Mutating a nanobody against a DUF982 domain-containing protein

The target was a DUF982 domain-containing protein from the Rhizobium/Agrobacterium group, and the binder was a nanobody of 116 residues.

Target sequence: MTDEKPWKRPLTIAIGSVKYVVKSARDAAWLLADKWPVLTGDAFVRALKACAAVMEGKRGGGHARQALIAAARDANLQIEG

Starting nanobody: QVQLVESGGGLVQPGGRLRLSCAASGFNFRPLLAQWYRQSPGTERELVAAIIINTGRTDYGDSVKGRFTISRDNAKTTVYLEMNSLKPEDTATYYCSAVFGSIQYWGRGTQVTVSS

Predicted complex (target, then binder):
């Protein structure tokens, strides 16, 4: 719904042999839903909800970025950025 | 508005099987994520299984991997949990949960009791 500004500091997250550049809550929501290796962690669920909250205009973009970092750490994924 | 209703619980002997259903109503679109949780008295809720509705991707808690299967019916807003090789430690109230956007909804739960 709401067009979201790209994050000033994109994240790069390695999943398997592929590195994904995440620049927004929309990118993050796609990555969580489509590629995420662990779907049962509390951090995963919180990240999905955080991305949606940003896209709904309820939270600033940093909210989703921080939640994605937490989910990546919970899933033992390499993060750069 | 949104309602999740679980069914299929009951009393079963160790080694038995049960199939739980979660029917969703009151919304015009499918959830992104559906989950089954369980809780025994005096403990925190434990996430048991999850499914991404649009892709069918699934994941499970370690204690139930290989024994439980989550699935969905694309033609209905219904999610299932098939439970095989049931053990007494699977005794709990099982809750259906669904995430629509930023909001997570919960059912009222159905009791599963595994006892000799």
């Amino acid at each position: 719904m709401t067009d979201e500004k790209p994050w000033k500091r994109p994240l790069t997250i390695a999943i398997g042999s592929v590195k994904y550049v995440v620049k927004s809550a929309r990118d993050a929501a796609w990555l969580l839903a489509d590629k995420w290796p662990v779907l049962t962690g509390d951090a995963f669920v919180r990240a999905l909800k955080a991305c949606a909250a940003v896209m709904e205009g309820k939270r600033g973009g940093g909210h989703a970025r921080q939640a994605l970092i937490a989910a990546a750490r919970d899933a033992n994924l390499q993060i750069e950025g | 508005q949104v309602q999740l209703v679980e069914s299929g619980g009951g009393l079963v002997q160790p080694g038995g099987r049960l199939r739980l259903s979660c029917a969703a109503s009151g919304f015009n679109f499918r959830p992104l994520l559906a989950q089954w949780y369980r809780q025994s008295p005096g403990t925190e809720r434990e996430l048991v299984a999850a499914i991404i509705i649009n892709t069918g991707r699934t994941d499970y808690g370690d204690s139930v991997k290989g024994r439980f299967t989550i699935s969905r019916d694309n033609a209905k807003t219904t999610v299932y949990l098939e439970m095989n090789s049931l053990k007494p430690e699977d005794t709990a109230t099982y809750y259906c949960s669904a995430v629509f956007g930023s909001i997570q909804y919960w059912g009222r739960g159905t009791q599963v009791t595994v006892s000799s």

The target's site combined helices and loops. Leu39, Phe44, Val45 and Leu48 formed a hydrophobic patch, with backbone hydrogen-bonding groups available from Ala33 to Leu39. Further along the chain lay the small Ala52 and Ala53 and the charged Lys49, Glu56 and Lys58.

All structures and binding effects here were model predictions, and experiments might disagree. Each mutant was made from the best nanobody so far, called the parent, and numbering was sequential along each chain.

1. L33W+G101R+S102Q altered two binding loops. Binder Leu33 had packed against target Phe44 and Leu48, Gly101 had grazed the surface, and Ser102 had hydrogen-bonded to target Glu56 and Lys58. Following these mutations, the nanobody was predicted to bind far less tightly than the parent. No reliable binding pose emerged. All three replacements added bulk, so crowding was a plausible cause.

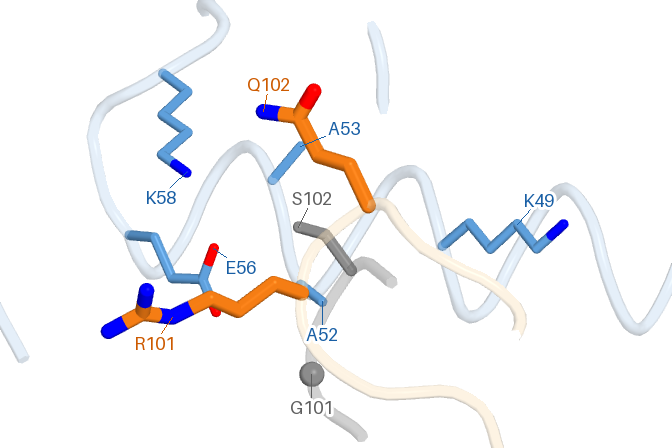
S102Q and G101R near target Lys49, Glu56 and Lys58, with old side chains gray, new ones orange and target residues blue. In every panel, a dashed line is a polar contact in that particular model; some don't hold up in repeat predictions, and the text doesn't count them.

2. I52Q+D59T+V99A replaced binder Ile52, which lay against target Leu39 and Phe44, and Asp59, which hydrogen-bonded to target Thr40 and the Leu39 backbone. Binder Val99 had made only glancing contact. Once these mutations were introduced, the modelled interaction weakened greatly. The nanobody could not be placed with confidence, perhaps because glutamine brought polarity to a hydrophobic contact while threonine lacked aspartate's carboxylate.

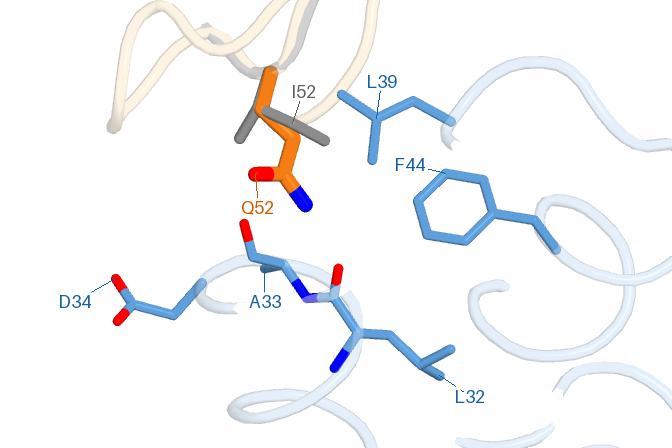
I52Q, overlaid on the parent's pose, near target Ala33, Leu39 and Phe44.

3. L33I+I52Y+T58I changed binder Leu33 and Ile52, both on the hydrophobic patch, and Thr58, which brushed target Leu39. Placed in the parent, the set shifted predicted binding very unfavorably. The pose was again uncertain. Isoleucine branches closer to the backbone than leucine, and tyrosine adds a rigid ring, so either might have fitted the patch poorly.

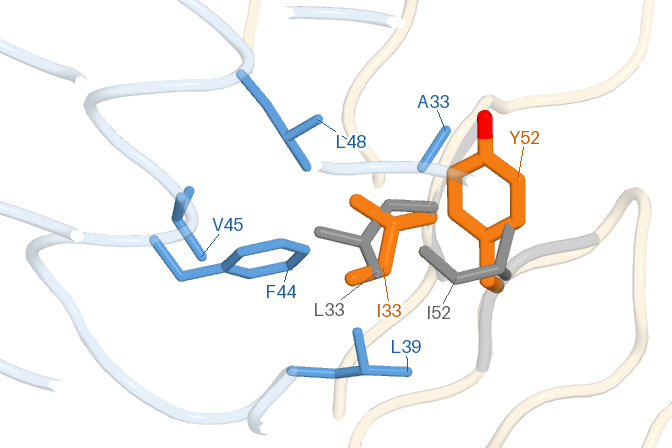
I52Y and L33I near target Leu39, Phe44 and Leu48.

4. A50L+S102A+Q104E replaced binder Ala50, which touched target Leu39, Ser102, which bonded to target Glu56 and Lys58, and Gln104, which bonded to target Lys49. The mutant was predicted to perform worse than the parent. Glu104 formed a salt bridge with Lys49, but Ala102 retained only the backbone hydrogen bond to Glu56. Leu50 still met Leu39, whereas binder Ile52 lost that contact and Leu33 left the patch. These losses probably outweighed the new charge pair.

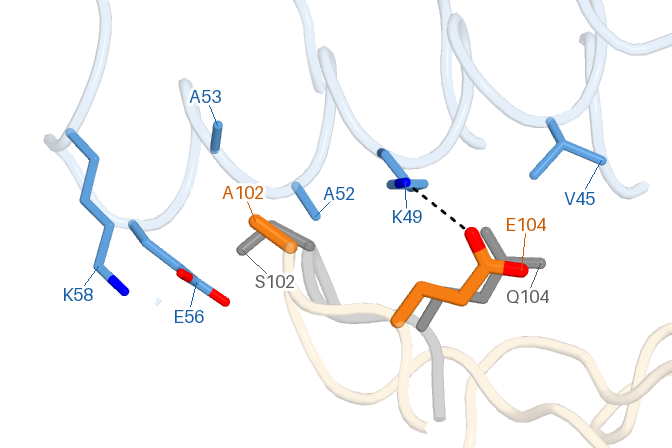
S102A and Q104E near target Lys49, Glu56 and Lys58.

5. I52M+Q104R lengthened the binder side chains that met target Leu39 and Phe44 in one case and Lys49 in the other. With both mutations, the nanobody was expected to bind about as tightly as the parent, which was retained. The pose changed, with Met52 on target Leu48 and Arg104 hydrogen-bonded to the target's Ala33 backbone. Repulsion between arginine and Lys49 may have encouraged the move.

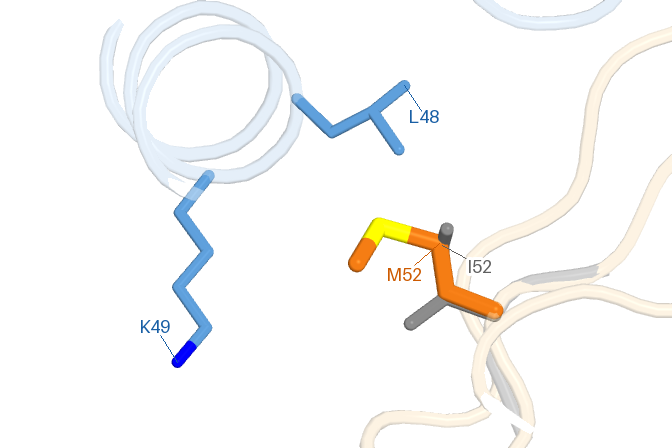
I52M near target Leu48 and Lys49, with the parent overlaid on the mutant's pose.

6. I52W+R57T+V99L changed binder Ile52 on the patch, the peripheral Val99, and Arg57, which hydrogen-bonded to the backbone of target Ala33, Asp34 and Trp36. With these in place, the computed interaction weakened. In a different pose, Trp52 lay against target Ala29, Leu48, Ala52 and Met55, while Thr57 found no lasting partner. The aromatic packing apparently could not make up for arginine's hydrogen bonds.

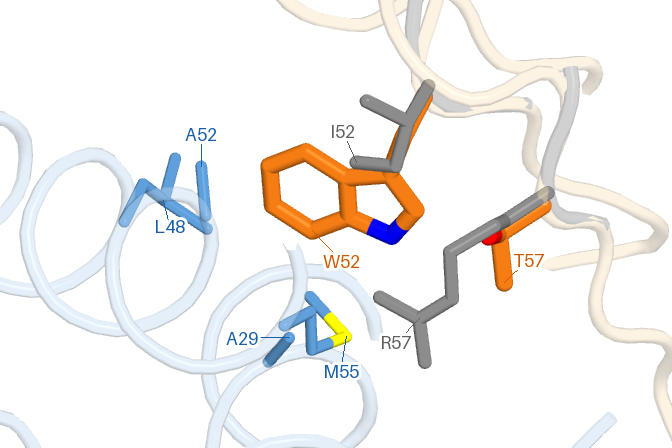
R57T and I52W with target Ala29, Leu48, Ala52 and Met55, the parent overlaid on the mutant's pose.

7. D59E+S102A lengthened the binder's acidic side chain at target Leu39 and Thr40 and removed its hydroxyl beside target Glu56 and Lys58. The pair shifted predicted binding sharply for the worse. Both residues still touched the target, but of their hydrogen bonds only the one to the Leu39 backbone survived. Binder Ala50, Ile52 and Arg57 also lost some packing, suggesting that even conservative replacements could disturb a closely spaced interface.

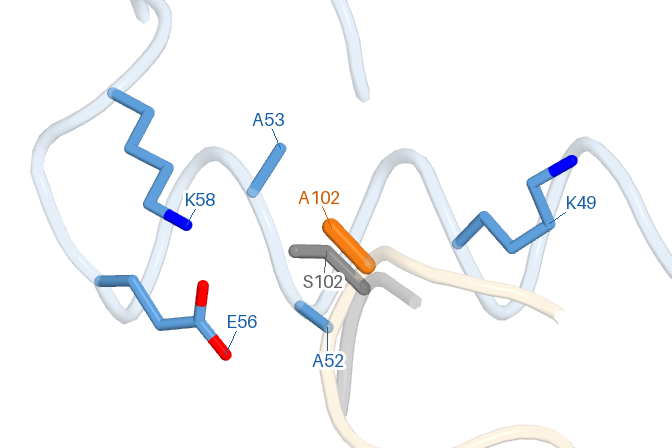
S102A near target Ala52, Ala53, Glu56 and Lys58.

8. R30N+I52M replaced binder Arg30, which had no consistent target contact, and Ile52, on target Leu39 and Phe44. In the prediction, this mutant performed on par with the parent and was not carried forward. Met52 kept both contacts and also reached target Ala33 and Leu48. Flexible, nonpolar methionine thus seemed tolerated, although its wider reach brought no evident benefit.

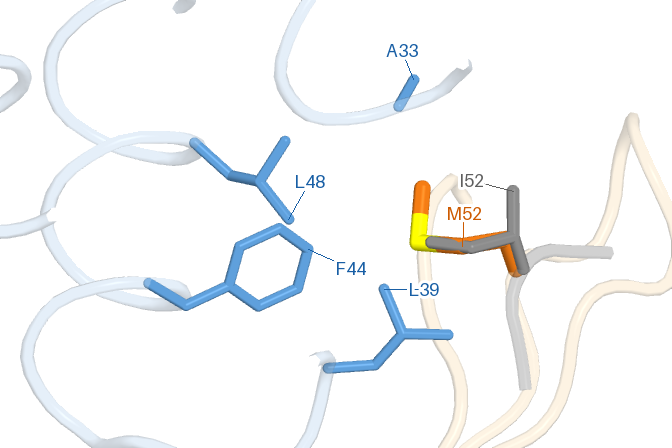
I52M among target Ala33, Leu39, Phe44 and Leu48.

9. R57Q+D59Y exchanged the two charged binder residues that hydrogen-bonded to the target backbone between Ala33 and Leu39. After the exchange, the nanobody was predicted to bind much less tightly. No dependable pose was found. Glutamine is shorter than arginine and tyrosine much bulkier than aspartate, so both sets of bonds were probably disrupted.

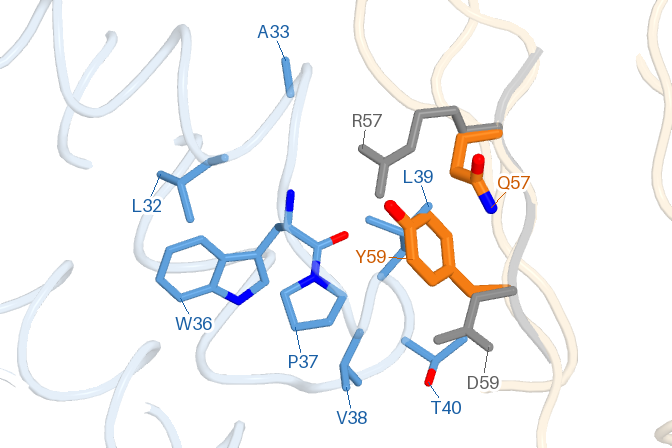
R57Q and D59Y, overlaid on the parent's pose, near target Ala33, Trp36, Leu39 and Thr40.

10. L32W+Q35Y+G101T enlarged binder Leu32, which rested on target Leu48, along with Gln35 and Gly101, which only skimmed the target. Once they were introduced, the predicted interaction weakened. Yet Trp32 spread over target Ala29, Leu48, Ala52 and Met55, Tyr35 hydrogen-bonded to the target's Leu39 backbone, and Thr101 to target Glu56. These added contacts did not explain the decline.

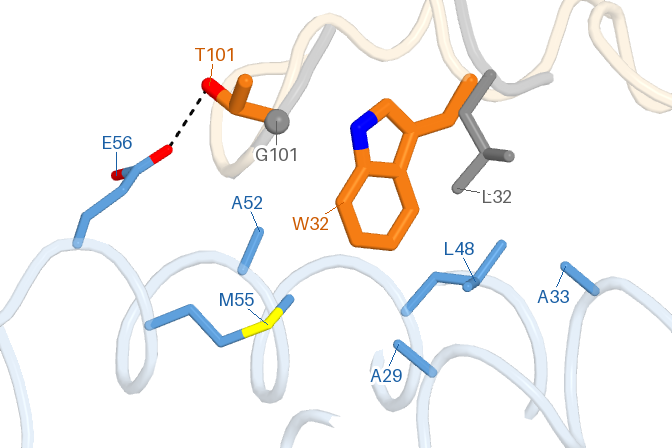
L32W and G101T near target Ala29, Leu48, Met55 and Glu56.

11. I52L+R57I+S102Y altered the binder's contacts with the hydrophobic patch, the target backbone around Asp34, and target Glu56 and Lys58, respectively. In the parent, these mutations caused a large unfavorable shift in computed binding. The complex could not be modelled reliably. A likely reason was that isoleucine could not supply arginine's hydrogen bonds, while tyrosine needed far more room than serine.

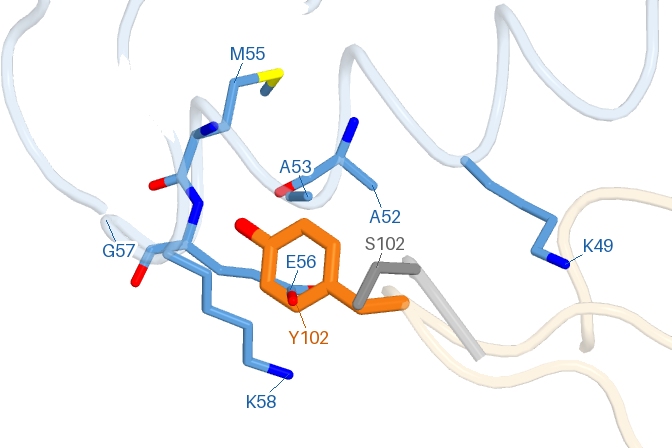
S102Y, overlaid on the parent's pose, near target Ala52, Ala53, Glu56 and Lys58.

12. Q35L+I52Y replaced binder Gln35, in slight contact with target Val45, and Ile52, on target Leu39 and Phe44. Against the target, this mutant was predicted to fare worse than the parent. The nanobody adopted another pose, with Tyr52 against target Ala52 and Met55 and Leu35 grazing target Ala33. Tryptophan had ended up in a similar place, suggesting that the original seat of residue 52 did not suit a large ring.

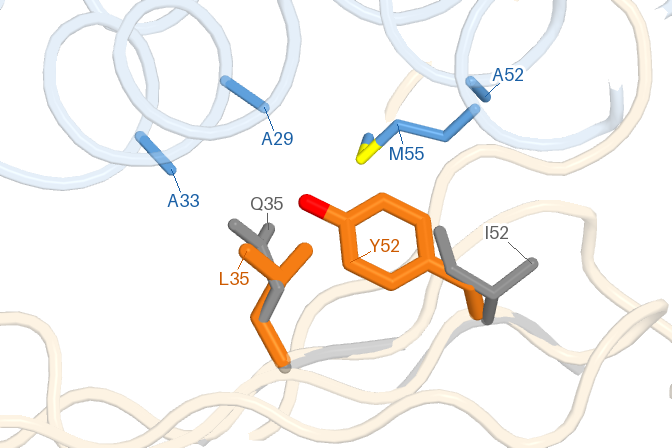
I52Y and Q35L with target Ala33, Ala52 and Met55, the parent overlaid on the mutant's pose.

13. F29I+L32V+I103R changed binder Phe29, which had no stable target contact, Leu32, on target Leu48, and Ile103, which brushed target Lys58. Following these mutations, the nanobody was predicted to bind more tightly, and it became the parent. Val32 still touched Leu48, and binder Leu33 gained contact with target Val45, but neither Ile29 nor Arg103 engaged the target steadily. The benefit may have come indirectly through loop shape, and no single mutation could be credited.

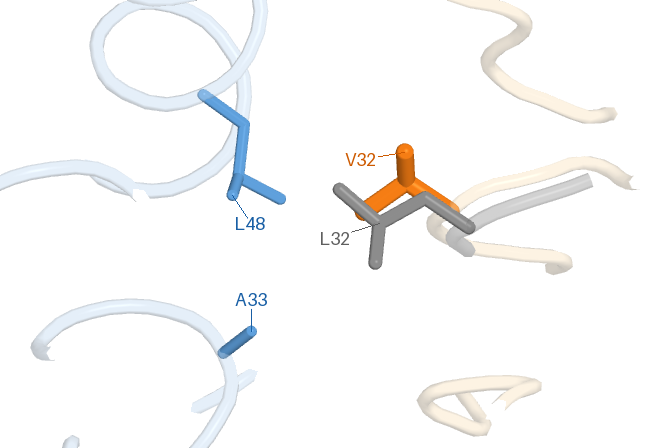
L32V near target Ala33 and Leu48.

14. N28T+T55N replaced binder Asn28, which lacked a regular target partner, and Thr55, which lightly touched target Ala33 and Asp34. Once the pair was introduced, the modelled interaction strengthened, and this mutant became the parent. Asn55 hydrogen-bonded to the Ala33 backbone, although binder Val32 lost target Leu48 and binder Leu33 lost target Val45. Asparagine's amide plausibly reinforced the region already held by binder Arg57, but T55N was never tested alone.

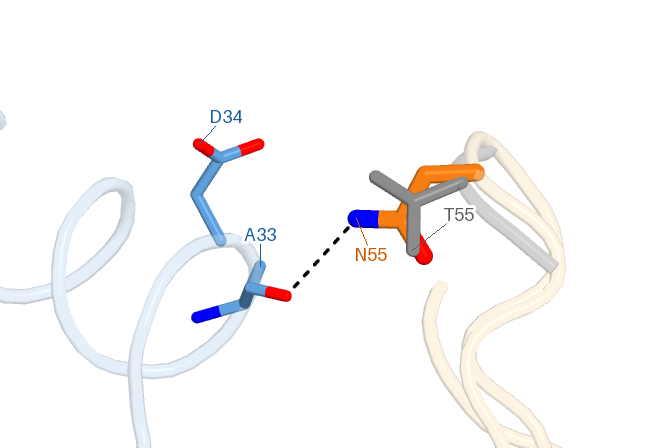
T55N beside target Ala33 and Asp34.

15. A50V+R57L enlarged binder Ala50, on target Leu39, and replaced Arg57, bonded to the backbone of target Ala33, Asp34 and Trp36. Placed in the new parent, the pair shifted predicted binding very unfavorably. The nanobody moved, bringing Val50 against target Trp30 and Leu57 against target Met55. Leucine's side chain cannot donate hydrogen bonds, which probably helped to release the original pose.

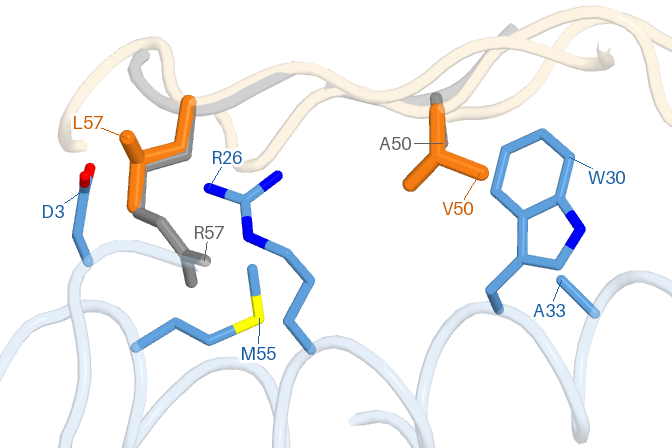
R57L and A50V with target Trp30 and Met55, the parent overlaid on the mutant's pose.

16. A50L+R57S+G101E changed the same two binder contacts together with Gly101, which skimmed target Lys49, Ala52 and Glu56. This mutant was predicted to perform far worse than the parent. In an altered pose, Leu50 met target Ala29 and Trp30, Ser57 scarcely reached the target, and the Glu101 backbone hydrogen-bonded to target Lys49. Loss of arginine was again a likely cause, though the other mutations may have contributed.

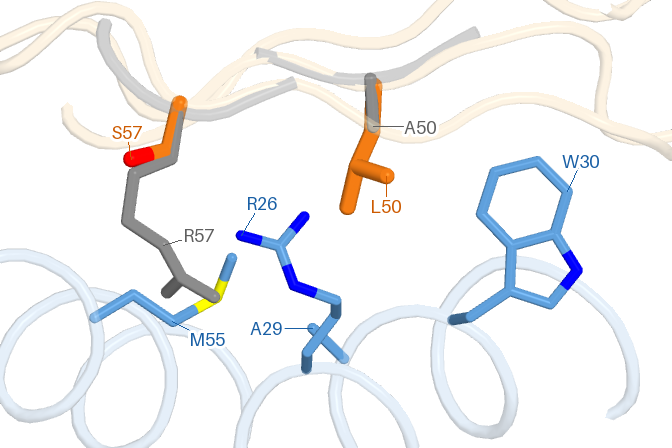
R57S and A50L with target Arg26, Ala29, Trp30 and Met55, the parent overlaid on the mutant's pose.

The best design was mutant 14, carrying N28T+F29I+L32V+T55N+I103R. It was predicted to bind far better than the starting nanobody, and its interface was modelled with confidence.

Final nanobody: QVQLVESGGGLVQPGGRLRLSCAASGFTIRPVLAQWYRQSPGTERELVAAIIINNGRTDYGDSVKGRFTISRDNAKTTVYLEMNSLKPEDTATYYCSAVFGSRQYWGRGTQVTVSS

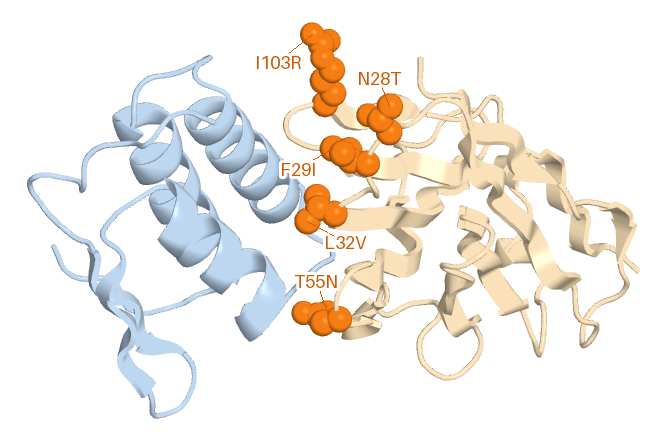
The final complex, with the target pale blue, the nanobody pale orange and side chains that differ from the start as orange spheres.

The predictions favored a binder that covered the target's hydrophobic patch with modest aliphatic side chains: Leu33, Ala50 and Ile52, with methionine tolerated at 52. Framework Leu47 added packing against target Thr40. Around this core they favored hydrogen bonds, from binder Asn55 and Arg57 to the target backbone around Ala33, from Asp59 to the target's Leu39 backbone, from the small Ser102 to target Glu56 and Lys58, and from Gln104 to target Lys49. Binder Arg103 ended up near the like charge of target Lys58, so its retention was no proof that it helped.

The predictions argued against aromatic rings at binder position 52, added bulk at 50 or 101, and replacement of Leu33, Arg57, Asp59 or Ser102. Every mutant with such a change fell behind its parent, though always in combination with other mutations. Extra contacts alone were a poor guide, and the predicted gains came from keeping the central residues while adjusting the edges of the interface.